# A minibinder against a spotted fever group tetratricopeptide repeat protein

The starting design is an 82-residue minibinder that rests its first two helices against a tetratricopeptide repeat protein from the spotted fever group. All structures and outcomes here are computed, not measured.

Target: MRKLGKYQDAIKSYDLAIKYKSDYAESYLEKGIALISMGKEKAAKANFHLALKYKPDLIVEYEAIINALRKLGNNLMADEIAEKIKILKDNL

Starting design: SPESEIELRARFLVQALKAVGEESGGGEIDPDSPGARFFKRRPLDILEAALERLEEQYEEEPSPVTEAAIKLAKRLIAEKKQ

The predicted pose of the binder on its target:
């Protein structure tokens, strides 16, 4: 399976979004997630720190959305987002 | 591509709007809540893309959840244009 190419393509997309809007915290978060999947822990940590630099309350905001998704019964998406936040927290 | 990025972000935002809209019944949300701050930080073009998808869903299958999400999205877009 060519999952490495999938992550490289995702990183290219996030890099373009960052070039367009350098302070968009979500692009740094998603890039960090992709980098963890590629085993690039140091680079991922750098991106997670940038995400929190540009949006210090990012975790609290996303946790509110996760809680709302669970109340609606959309546990699949809530779990997906919660995993991203867990990866961020675990790799600071 | 930039269009793929907008679409991906809009798909997530559709679900977030449904979830928070359901909580509020499509009404006003506390502007100081983390959920309100989440939406305030969404780019206008992503919110507009999410609204378009919600309206398409409503046309295909009307539902109270989709209706509440549409009402919330319209309010958020109106606030950004002020």
């Amino acid at each position: 399976m060519r999952k490495l190419g999938k992550y490289q393509d995702a990183i290219k997309s996030y890099d373009l979004a960052i070039k367009y809007k350098s302070d968009y915290a979500e692009s740094y978060l998603e890039k960090g997630i992709a980098l963890i999947s590629m085993g690039k822990e140091k680079a991922a940590k750098a991106n997670f720190h940038l995400a929190l630099k540009y949006k210090p309350d990012l975790i609290v905001e996303y946790e509110a959305i996760i809680n709302a998704l669970r109340k609606l019964g959309n546990n699949l998406m809530a779990d997906e987002i919660a995993e991203k936040i867990k990866i961020l927290k675990d790799n600071l | 591509s930039p269009e793929s990025e907008i679409e991906l972000r809009a798909r997530f935002l559709v679900q977030a709007l449904k979830a928070v809209g359901e909580e509020s019944g499509g009404g006003e949300i506390d502007p100081d809540s983390p959920g309100a701050r989440f939406f305030k930080r969404r780019p206008l073009d992503i919110l507009e893309a999410a609204l378009e998808r919600l309206e398409e869903q409503y046309e295909e299958e009307p539902s109270p959840v989709t209706e509440a999400a549409i009402k919330l999205a319209k309010r958020l877009i109106a606030e950004k244009k002020q």

Binder helix 1 lays F12 against the target's Y62, M77 and I81, and A19 against its A68, L69 and L72. Helix 2 sets F38 on the target's Y62 and I65, while the binder's R37, R41 and R42 face a charged patch formed by E26, K55, D57 and E61. Each trial makes replacements in the template, the best design so far.

## Helix 2 and its surroundings

With P34→A + R41→T + P43→I in place, the target is predicted to be engaged far worse than by the template. The variant has no reliable pose. In the template, P34 touches the target's V60 and A64, R41 forms a salt bridge with E61, and the loop residue P43 rests on Y24. Threonine cannot make that bridge, but the loss cannot be pinned on one replacement.

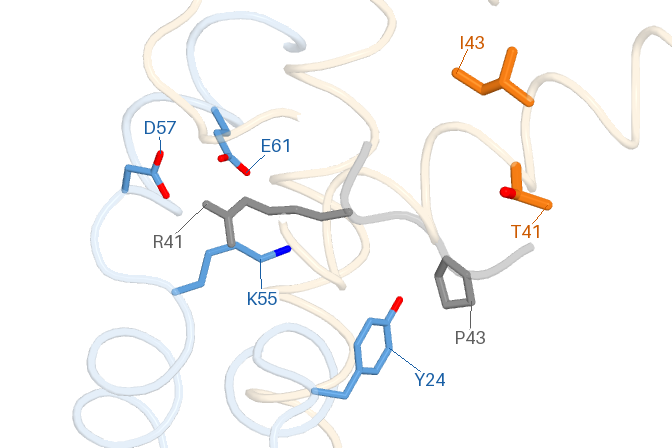
R41→T and P43→I laid onto the template's pose near target Y24, K55, D57 and E61, with old side chains gray, new ones orange and target residues blue. In every panel, a dashed line is a polar contact in that particular model; the description keeps to bonds found in a majority of the models.

The A19→K + R37→Y + F38→R variant is a far worse predicted binder than the template. Its placement is uncertain. It puts charges where A19 and F38 meet largely hydrophobic target surface and removes R37's salt bridges to D57 and E61, any of which could be costly.

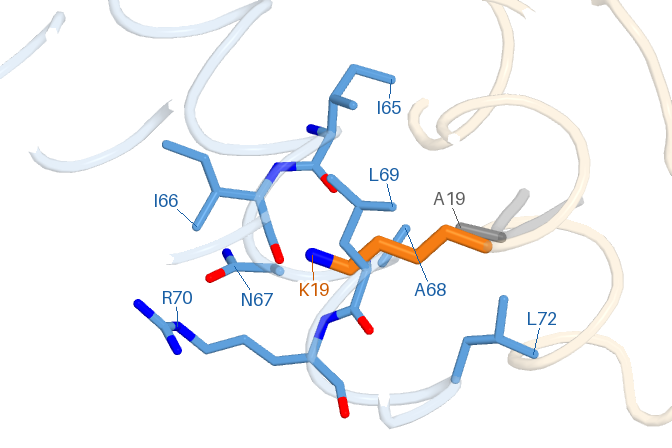
A19→K laid onto the template's pose near target A68, L69 and L72.

According to the prediction, R42→Q binds the target better than the template. This loop arginine pairs with the target's E26 but also sits near its positive K55. Glutamine hydrogen bonds to E26 and Y24, and the binder's R41 is no longer close to K55 either. Keeping a polar contact with less repulsion probably helps, and Q42 is carried forward.

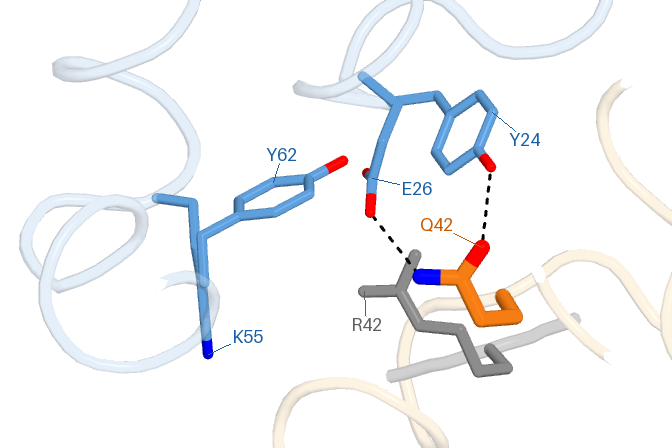
R42→Q beside target Y24, E26, K55 and Y62.

Modelled engagement falls sharply with R37→K. Arginine bridges to the target's D57 and E61 and packs against E61, whereas the lysine variant finds no dependable pose. Positive charge alone is evidently not enough here.

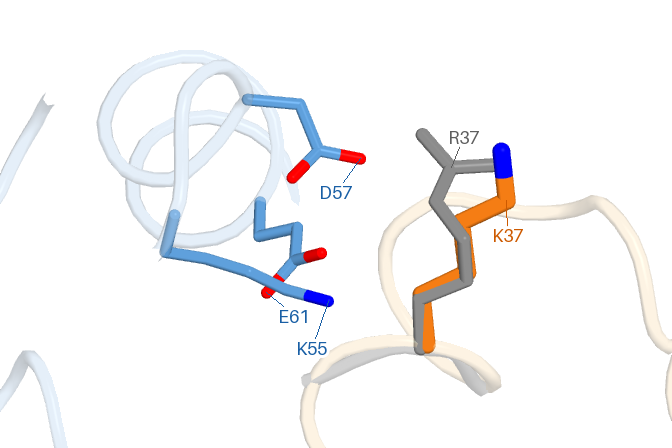
R37→K beside target K55, D57 and E61.

## The edge and middle of the interface

With E23→N in helix 1, predicted engagement is worse than the template's. Glutamate lies against the target's A68 and forms a salt bridge with K71. The shorter, neutral asparagine only grazes both, suggesting that it lacks the reach for this spot.

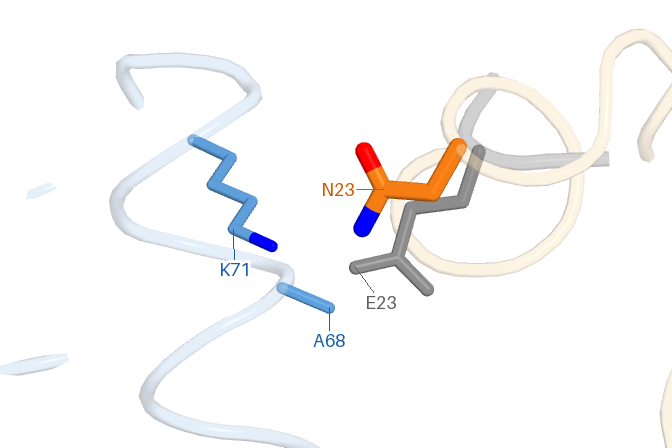
E23→N beside target A68 and K71.

F39→A gives a far worse predicted binder than the template. The helix 2 phenylalanine rests on the target's I65, and without it no convincing pose emerges. Alanine probably leaves a hydrophobic gap, and the ring may also support the binder's own fold.

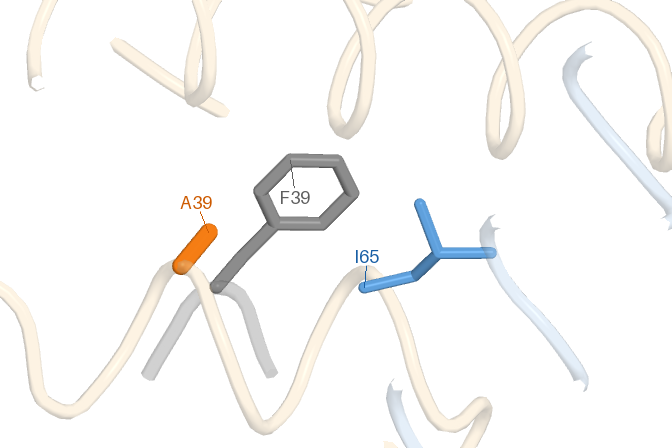
F39→A beside target I65.

## Away from the contact surface

The L76→I variant is predicted to bind better than the template. Neither side chain at this helix 4 position touches the target consistently, so the contacts do not explain the gain. I76 joins the template.

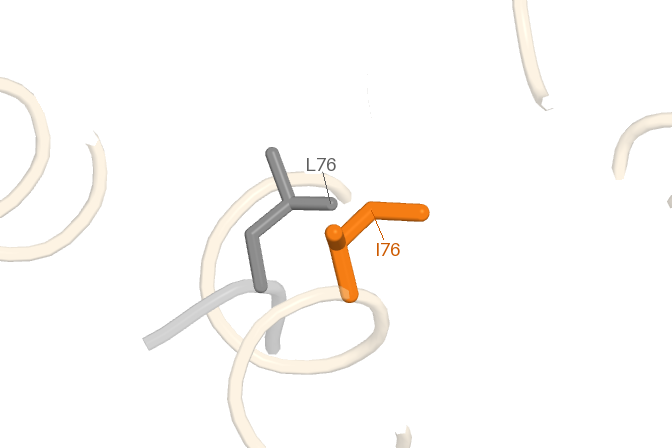
L76→I, with no target residue close enough to draw.

## Along helix 1

Computed engagement strengthens with K18→L + A19→G + G35→A. L18 packs on the target's L72, which lysine only brushed. G19 gives up most of alanine's packing, and position 35 in helix 2 stays marginal to A64 and I65.

The binder's Q15 now also meets L72, E22 meets K71, and E23 hydrogen bonds to the backbone of A68. Meanwhile E5, R9 and F12 lose their packing on the target's Y14, Y24 and Y62, respectively. Helix 1 seems to settle toward L72, though no single replacement can be credited. All three are kept.

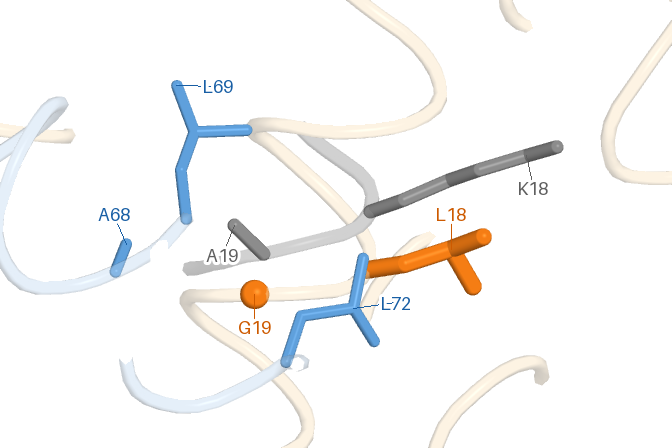
A19→G and K18→L beside target A68, L69 and L72.

With R9→F, the target is predicted to be engaged worse than by the template. Like arginine, the ring only skims the target's Y24. The binder's F12 and P43 gain packing on M77 and Y24, but E23 loses its hydrogen bond to A68, which may outweigh those gains.

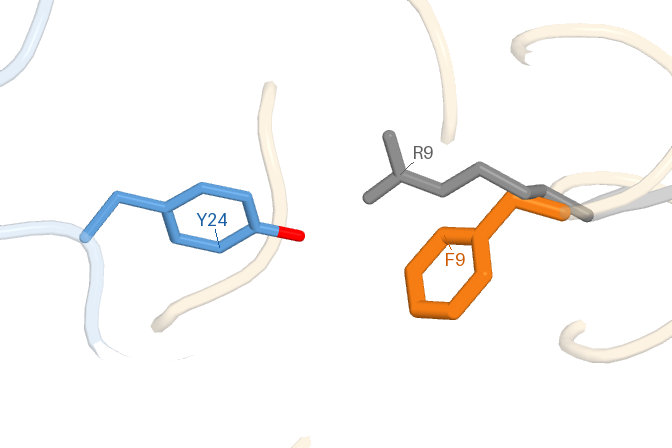
R9→F beside target Y24.

R9→E + L18→V + E22→F makes a far worse predicted binder than the template. E9 has no lasting contact, V18 still meets the target's L72, and F22 covers both K71 and L72. The binder's E23 gains a salt bridge to K71 but loses its hold on A68, and Q15 leaves L72. The new contacts apparently fail to repay the lost ones.

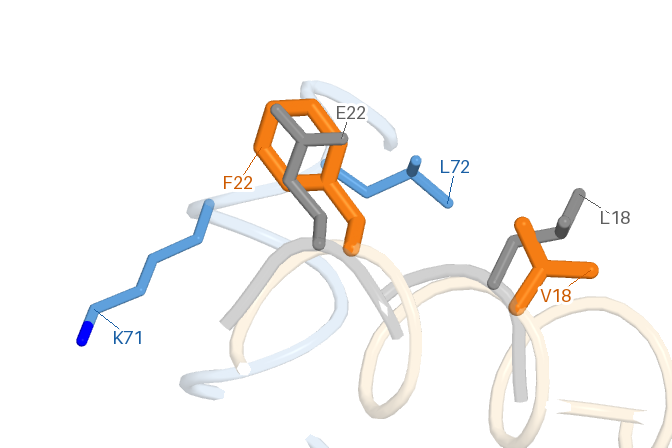
E22→F and L18→V beside target K71 and L72.

In the prediction, Q15→Y + G19→F + P43→W binds far worse than the template. No trustworthy pose remains. Q15 normally packs on the target's L72 and M77 and hydrogen bonds to N74, while G19 and P43 make only glancing contacts. Crowding by the new rings is plausible, especially where glycine faced A68 and L72, but their effects cannot be separated.

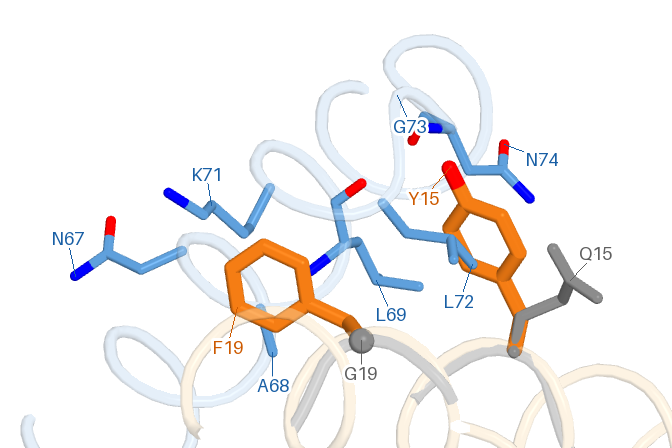
Q15→Y and G19→F laid onto the template's pose near target A68, L69, L72 and N74.

## Facing the target's I65 and A68

Predicted engagement drops steeply with A16→F. The alanine's methyl group sits against the target's I65, and the phenylalanine variant has no settled pose. There is probably no room for a ring.

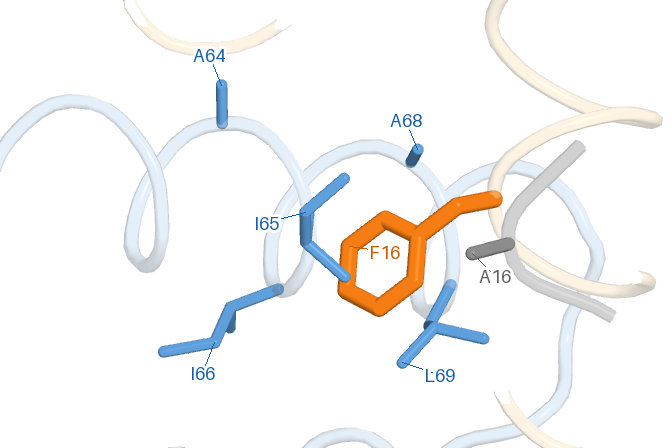
A16→F laid onto the template's pose near target I65, A68 and L69.

With A16→V, the target is engaged worse than by the template in the model. Valine keeps the target's I65 and adds L69, but the binder's F12 and F39 come off I65, and E22 comes off K71. Even modest extra bulk seems to hold the neighbors away.

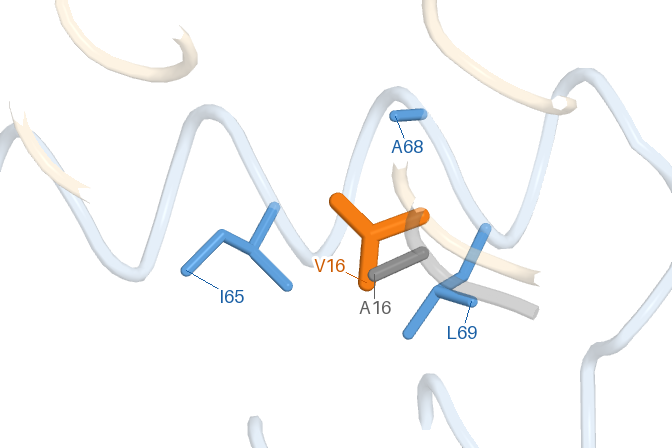
A16→V beside target I65, A68 and L69.

The E23→P variant is expected to be a far worse binder than the template. It cannot be placed with confidence. Proline cannot reproduce glutamate's hydrogen bond to the target's A68 backbone or its reach along K71, and it may distort helix 1.

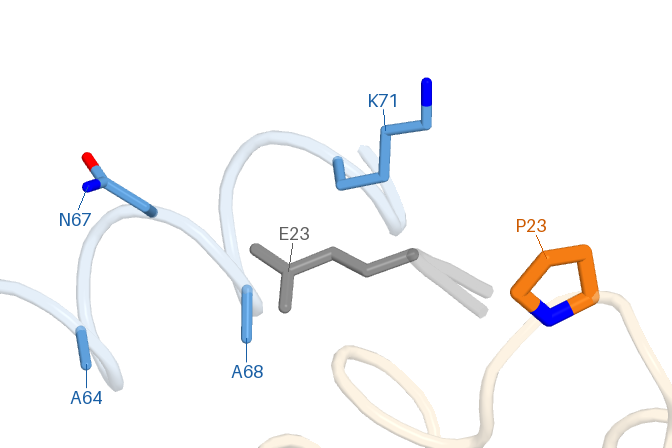
E23→P laid onto the template's pose near target A64, N67, A68 and K71.

F12→W is predicted to bind worse than the template. Phenylalanine spans the target's I65 and I81, whereas tryptophan lies on M77 and I81. The binder's E22 gains L72 and R41 gains a backbone hydrogen bond to Y24, but A16 leaves I65 and E23 loses its bond to A68. The larger ring appears to shift helix 1 off those anchors.

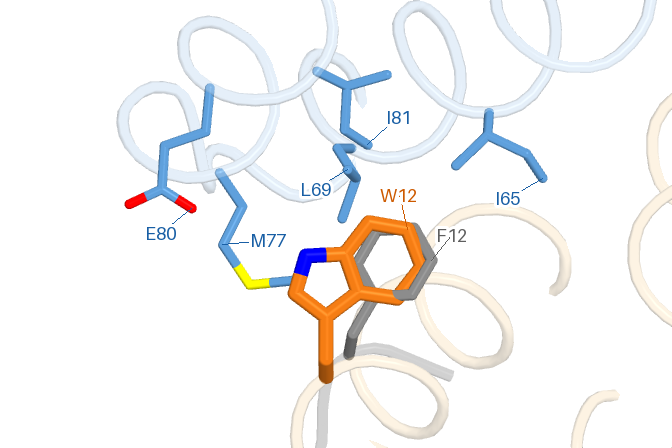
F12→W beside target I65, L69, M77, E80 and I81.

## The charged patch and the flanking contacts

Modelled engagement stays about the same with R37→M. Methionine packs on the target's E61, giving up the salt bridges to D57 and E61 but also escaping the like charge of K55. These effects may cancel. The bridges thus look dispensable, and the contacts do not explain why lysine fared so badly in an earlier template. R37 stays.

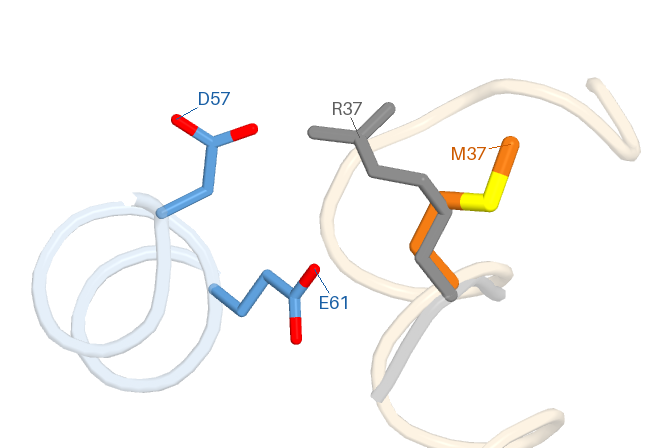
R37→M beside target D57 and E61.

With Q15→K + E23→K + A78→E, predicted engagement is far worse than the template's. The pose is unresolved. The replacements remove the glutamine that bonds to the target's N74 and put a positive charge near its K71, while A78 in helix 4 has no regular target contact. Either lysine could be responsible, but neither is tested alone.

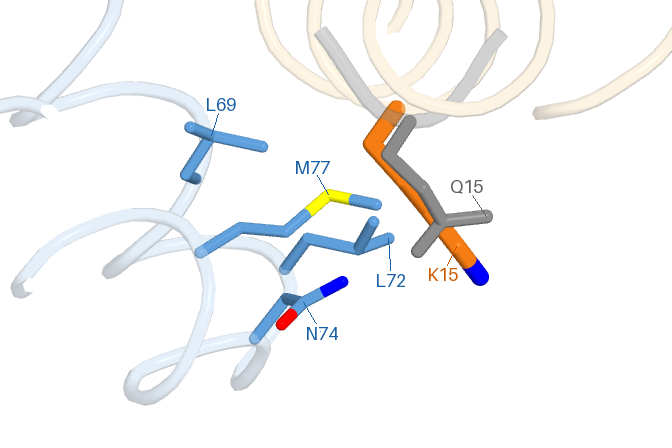
Q15→K laid onto the template's pose near target L69, L72, N74 and M77.

A16→F + F38→N + F39→V is a far worse predicted binder than the template. It too lacks a credible pose. All three original residues meet the target's I65, and F38 also covers Y62. Since A16→F alone is similarly damaging, this says little about the other two.

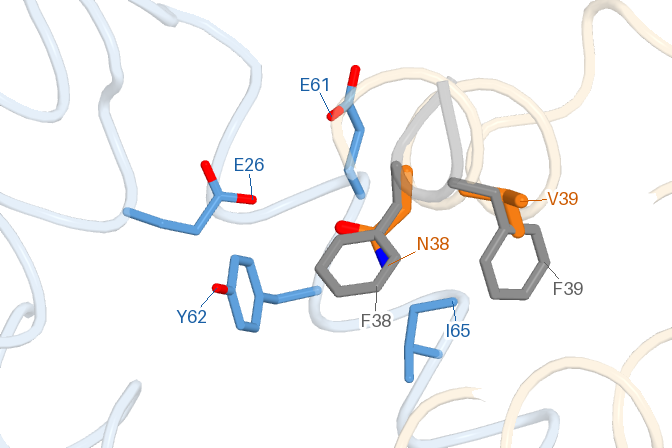
F38→N and F39→V laid onto the template's pose near target E26, E61, Y62 and I65.

## What this target wants

The best design carries K18→L + A19→G + G35→A + R42→Q + L76→I. It is predicted to bind far better than the start, with a confidently modelled interface.

Final design: SPESEIELRARFLVQALLGVGEESGGGEIDPDSPAARFFKRQPLDILEAALERLEEQYEEEPSPVTEAAIKLAKRIIAEKKQ

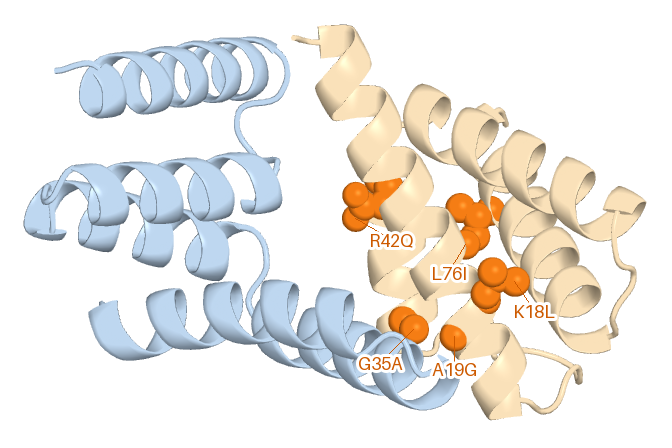
The final complex, with the target pale blue, the binder pale orange and side chains that differ from the start as orange spheres.

The predictions favor a close hydrophobic fit around the target's I65, supplied by the binder's F12, A16, F38 and F39. Position 16 does best small, position 12 prefers phenylalanine to tryptophan, and position 39 needs more than alanine. Near the target's L72, they favor L18 with G19, a pairing tested only alongside A35.

Polar residues hold the edges. The binder's Q15 bonds to the target's N74, and E23 reaches the A68 backbone better than the shorter side chains tried. At the charged patch, the favored design has neutral Q42 facing E26 and R41 bridging E26 and E61. Position 37 accepts arginine or methionine, but lysine is disfavored.

The predictions argue against extra bulk beside the target's I65, proline at binder position 23, and new contacts gained at the expense of those with I65 and A68.